Researcher: The target is prephenate dehydrogenase, an enzyme of tyrosine biosynthesis, or possibly one domain of it. The site combines helices, loops and a short stretch of strand, and the binder is a 64-residue minibinder.

Target sequence: MSFALDDAQVAVVGLGLMGGSLAAALSTLGACRQVVGVARRRSTLTTALDLRFIHKGTTDLQEGVAEADIVILATPVQDIIAKIGIIGPMLKPQCLLMDVGSTKQAICQAMEALPGHVHPMGGHPMCGKEASGLAMADPALYRDQVFVLSPLARTSAKAVDLGKSLALSIGARPLILDPQRHDRLVAAISHLPYMLAVTLVKAAEDVASGDPMVWKLAASGFRDTSRLAAGDITMMLDILATNRTHVLEMLGQAQAHLSSLMGYLEREDLVSLRKALQSARARRAGMF

Starting binder: SYEETLASFEQNNDKERVYAKYYKKKHKVWSRSEPLSKEDYAELRKLNKELNRELREVEEREAQ

Here is the predicted structure of the unmutated complex.
């Protein structure tokens, strides 16, 4: 690589909350020479130009990335994988290709097939808002958030440095994690909580089928623990499909702990139950 | 945390020292009250420009 970030043309593909906020941060903070936005809809491009989050916009992927020094894929995970499958011939030599998808193994595996003149690296900023779309984009979204960088074996040291520079330029905290380690860890603290929230709602529905008064008794505890079940299904299906193995491992571990708790209750073993409850309480109290 | 991130920069590497220097300077701006002002963003923009200039100088020395 023969360019610094501030000399780079950066193409951001996908201008939703994540991609729009990234484009906004790069533009507002003057982190690079030029930001090119690629989006499916012209109205999205017009809005991003009016907000000065991008300097140029196009609906044509090839046009948007042909001159880019850095390309960042900010669409849903399965679309990122699909675009990696076709984008290689469109990229100029020495281009850094990154993503910001929520899972890394499937994306980074797809990156292995890219032409040798392209420098690939996985990315995942650990942030988001409850809202979606370009209208909710925020140049400060990444402030103090962990930005995971997942280099491949073929990723040069200069490409890693460029990715760190990008993360730091937008106020994020870069963290190097290999794709497998990333996916294993996020399965525990993000994907399992979603699956447990769904499970909770389904169990309550079984009671409600016989007595719907259960819903009138639901209060803050049920509201808080079930919240993730209301999340975007398409996004969650992409995550579950691309992190299937680690999610299944976490579900197995959760099932084993549930079985232990059930055993304590069945045997009226309140000593063991107290120990388990106290351990979880103590760990949770120190987390946040 | 800020402290953990700052400590992650290698002190015996010229490029890492530049990253640490600007991480400290930018953190002082990012730590101001939300939302950041137009002037705060202008200051961050200036610091990014300085960071990239110093990184180029390090790379030029290492290439000689």

Modeller: The structures are computed, and every binding outcome is a prediction from a modelled interface, not a measurement. Each variant is made from the running best and compared with it.

Researcher: Does Y19→F reduce binding? This tyrosine in binder helix 2 hydrogen-bonds to the target's D161 backbone and rests against its S165 and L168.

Modeller: No, predicted binding increases greatly, making this the running best. Phenylalanine lies against target D161, K164, S165 and L168. Without the hydroxyl, the ring probably fits this helical surface better and has no polar group to bury.

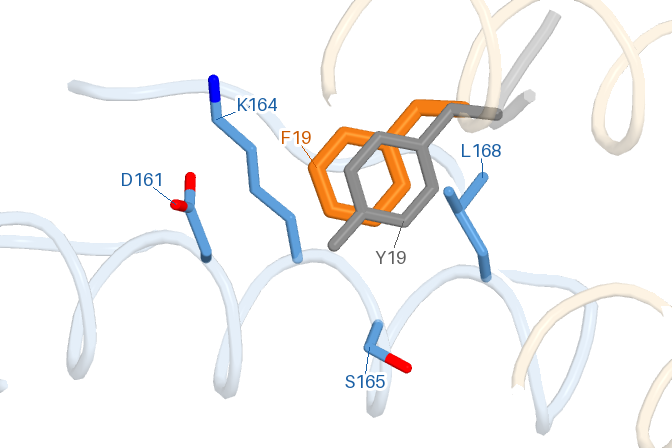
Y19→F beside target D161, K164, S165 and L168, with the old side chain gray, the new one orange and target residues blue. Dashes in these pictures mark polar contacts in a single prediction; the discussion ignores those that don't recur across predictions.

Researcher: Should Y23→H with E34→Y be avoided? The helix 2 tyrosine touches target L168 and R173; the loop glutamate forms a salt bridge with target R143.

Modeller: Yes, predicted binding drops sharply, so neither stays. Histidine keeps only target L168, while the new tyrosine trades target R143 for contact with A140 and a hydrogen bond to D138. Reduced packing or the lost charge pair could be responsible.

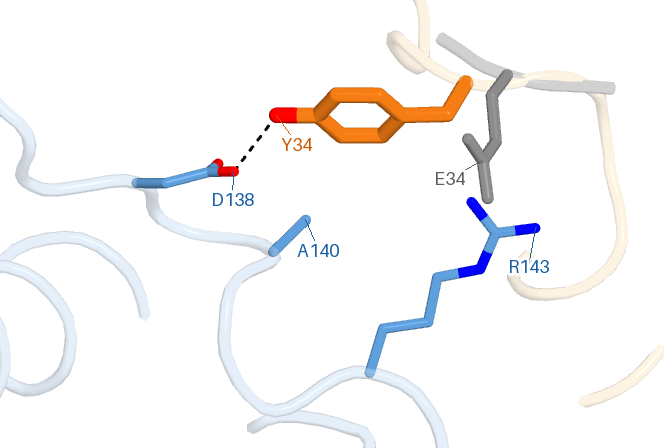
E34→Y with target D138, A140 and R143.

Researcher: Tell me whether K15→V with P35→K improves affinity. The helix 2 lysine pairs with target D161; the loop proline has no steady contact.

Modeller: Yes, predicted affinity improves, and both carry forward. Valine meets target F3 and D161, while the new lysine only grazes target R143. Binder S33 and E34 form backbone hydrogen bonds with that arginine, though E34 loses its salt bridge. Added nonpolar contact may help, but neither substitution is tested alone.

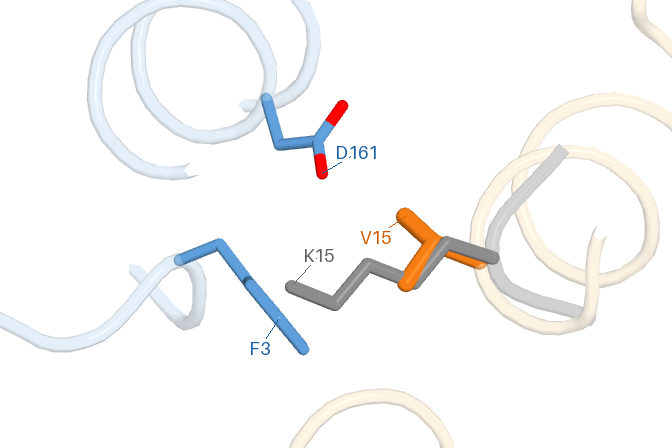
K15→V with target F3 and D161.

Researcher: What's the verdict on Y2→F with N52→F? The helix 1 tyrosine makes no lasting contact; the helix 3 asparagine hydrogen-bonds to the backbone of target L5 and D6.

Modeller: Neutral: modelled binding is about unchanged, and neither is kept. Binder position 2 stays uninvolved, while phenylalanine 52 covers target A4, L5, D6 and A31. Broader packing may offset the lost hydrogen bonds.

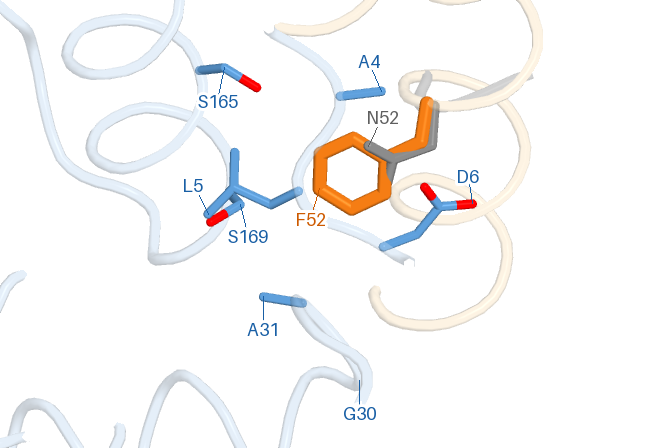
N52→F with target A4, L5, D6 and A31.

Researcher: Does V15→Y with F19→Y weaken binding? The valine touches target F3 and D161; the phenylalanine spans target D161, K164, S165 and L168.

Modeller: Yes, predicted binding is much weaker, so the running best stands. Binder Y15 finds no steady partner. Binder Y19 hydrogen-bonds to target S165 but leaves D161 and K164, and binder E16 loses its salt bridge to that lysine. The two tyrosines seem to disturb a close fit.

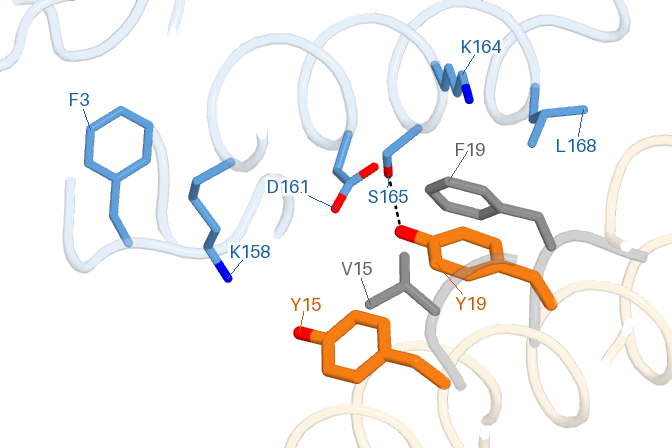
V15→Y and F19→Y with target F3, D161, K164, S165 and L168.

Researcher: Does E34→Q with N52→L reduce binding? The glutamate has a backbone hydrogen bond with target R143, and the asparagine bonds to target L5 and D6.

Modeller: Yes, it reduces predicted binding, and both are dropped. Glutamine preserves the backbone bond. Leucine touches target L5 and D6 without hydrogen bonds, and binder L55 loses target F3 and A4. Those helix 3 losses are a plausible cause, though the pairing leaves doubt.

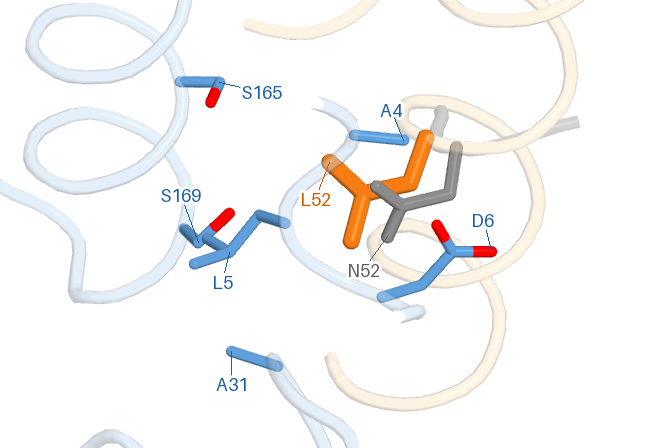
N52→L with target A4, L5 and D6.

Researcher: Should E10→D with L51→F be avoided? The loop glutamate has no regular partner, and the helix 3 leucine just brushes target S169.

Modeller: No, the pair boosts predicted binding and joins the running best. Aspartate makes no steady contact, but phenylalanine reaches target S165 and L168, and binder E59 gains a salt bridge to target K158. The larger ring plausibly fills spare room, though aspartate could contribute indirectly.

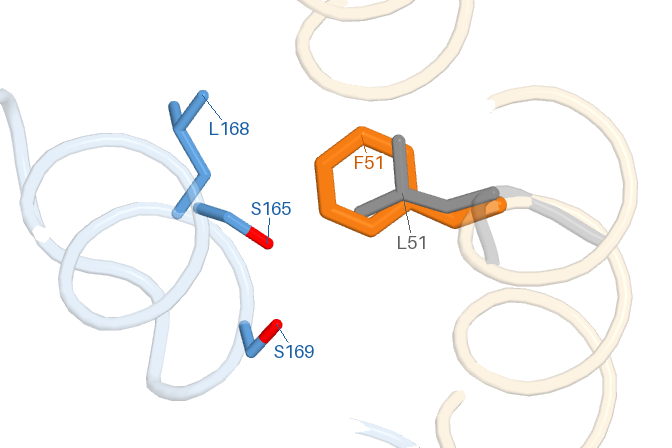
L51→F with target S165, L168 and S169.

Researcher: Does affinity improve with L55→Y and E59→W in helix 3? The leucine sits against target F3 and A4. The glutamate touches target F3, hydrogen-bonds to S2 and pairs with K158.

Modeller: No, predicted affinity drops, so neither stays. Tyrosine contacts target A4 and D161, and tryptophan only target K158. Binder V15 and V58 also lose target F3. Uncovering that ring and giving up the charge pair probably both cost something.

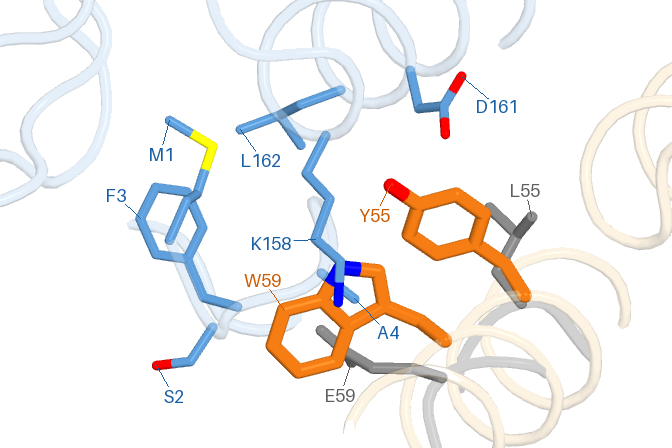
L55→Y and E59→W with target S2, F3, A4, K158 and D161.

Researcher: What's the verdict on K26→Q with F51→M? The helix 2 lysine hydrogen-bonds to the target's L168 backbone; the phenylalanine touches target S165 and L168.

Modeller: Neutral, with predicted binding about level and the running best retained. Glutamine only skims target L168, while methionine still presses against it. That nonpolar contact may suffice, and the hydrogen bond appears dispensable here.

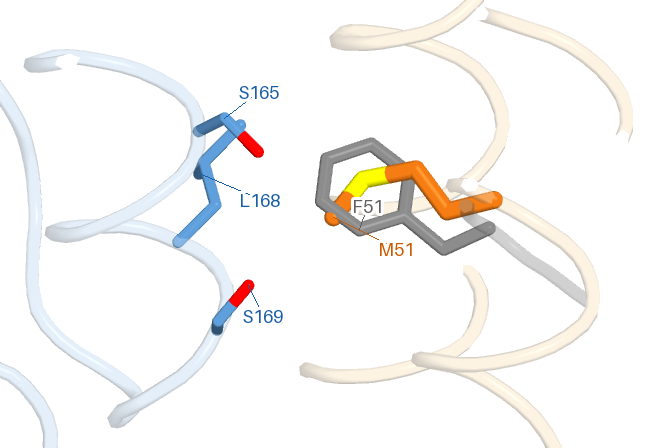
F51→M with target S165, L168 and S169.

Researcher: Does E34→K weaken binding? This loop residue holds target R143 through a backbone hydrogen bond.

Modeller: No, computed binding looks unaffected, and the substitution is not adopted. Lysine keeps the same bond, which probably explains why reversing the side chain's charge matters little.

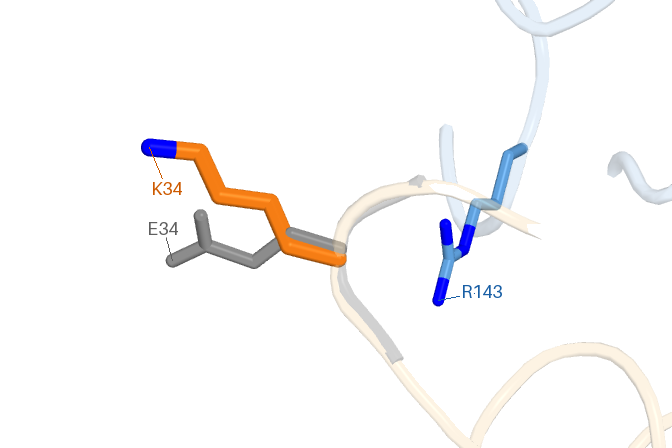
E34→K with target R143.

Researcher: Does F19→V with Y23→M reduce binding? The phenylalanine covers target D161, K164, S165 and L168, and the tyrosine target L168 and R173.

Modeller: Yes, predicted binding falls steeply, and both are discarded. Methionine retains the tyrosine's partners, but valine scarcely reaches target L168. The missing ring at binder position 19 is the likelier cause.

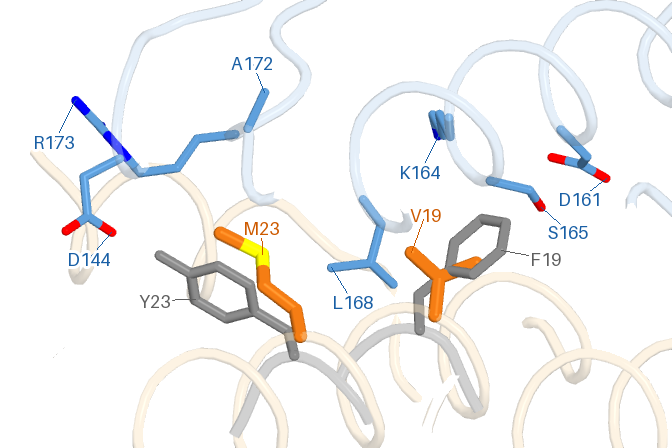
F19→V and Y23→M with target D161, K164, S165, L168 and R173.

Researcher: Should Y41→I be avoided? This helix 3 tyrosine leans on target T28 and L29.

Modeller: Not necessarily; it's predicted to be neutral, and the running best keeps tyrosine. Isoleucine touches only target T28. Other binder residues, including W30 and L44, still cover target L29, perhaps cushioning the loss.

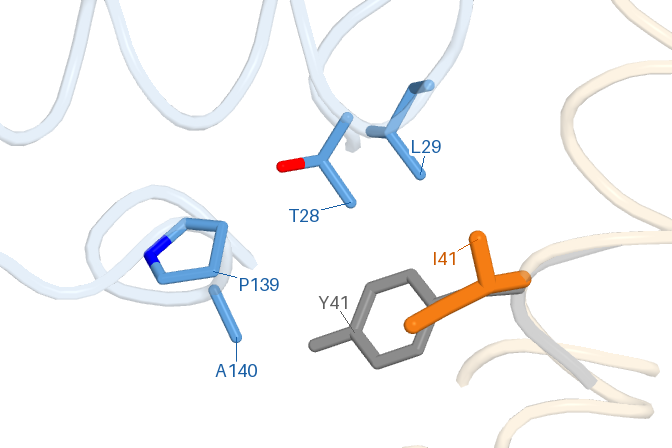
Y41→I with target T28 and L29.

Researcher: Tell me whether F19→V alone improves affinity, replacing the ring against target D161, K164, S165 and L168.

Modeller: No, predicted affinity drops heavily, so phenylalanine stays. Valine makes only glancing contact with target L168. Binder V15 also loses target D161, and binder E16 its salt bridge to target K164. This substitution is damaging by itself, probably because valine is too short to span the patch.

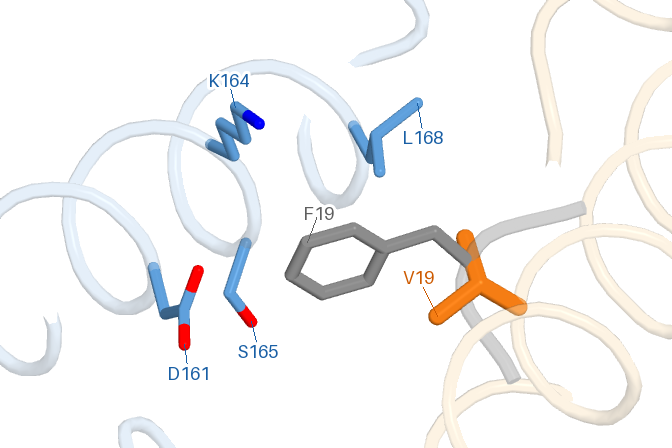
F19→V with target D161, K164, S165 and L168.

Researcher: What's the verdict on F9→R with R56→L? The loop phenylalanine touches target L168; the helix 3 arginine touches target A4 and pairs with D6.

Modeller: Unfavourable, with far weaker predicted binding, so neither is kept. The new arginine forms a salt bridge with target D161, leucine has no stable contact, and binder V15 loses target F3 and D161. One new charge pair apparently cannot repay the combined losses.

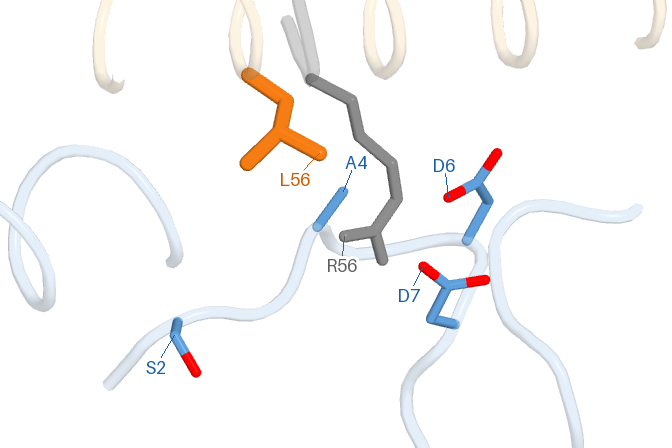
R56→L with target A4, D6 and D7.

Researcher: Does S33→E weaken binding? This loop serine has a backbone hydrogen bond with target R143.

Modeller: No, predicted binding looks unaffected, and serine stays. The bond persists and binder L36 gains contact with target R143, but glutamate forms no salt bridge. The backbone seems to do the work here too.

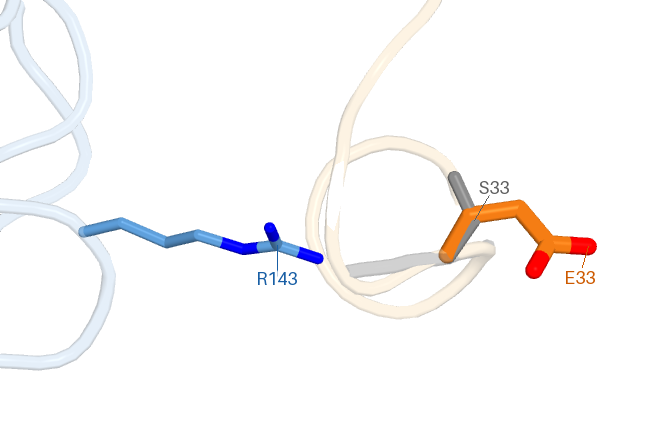
S33→E with target R143.

Researcher: Which design is best overall?

Modeller: The one carrying E10→D, K15→V, Y19→F, P35→K and L51→F. Its predicted binding is far better than the start's, and its interface is modelled with confidence.

Final binder: SYEETLASFDQNNDVERVFAKYYKKKHKVWSRSEKLSKEDYAELRKLNKEFNRELREVEEREAQ

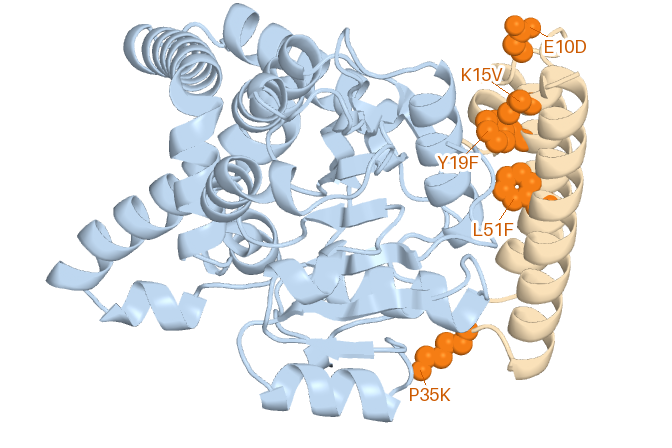
The final complex, with the target pale blue, the binder pale orange and side chains that differ from the start as orange spheres.

Researcher: What does this target want from a binder?

Modeller: Above all, the predictions favour phenylalanine at binder position 19, against the target helix from D161 to L168; tyrosine and valine do far worse. Paired substitutions suggest a compact nonpolar residue at binder 15 and phenylalanine or methionine at 51. They also support keeping binder F9 and Y23 on target L168, binder L55 on target F3, binder N52's hydrogen bonds, and the salt bridges from binder R56 and E59 to target D6 and K158.

Binder W30, R45 and N48 grip the region around target L29, though no variant tests them. Binder 33 and 34 tolerate charge changes that preserve their backbone bonds, and 41 accepts isoleucine. The predictions favour avoiding bulky replacements that uncover target F3, and new polar contacts gained at the expense of close nonpolar packing.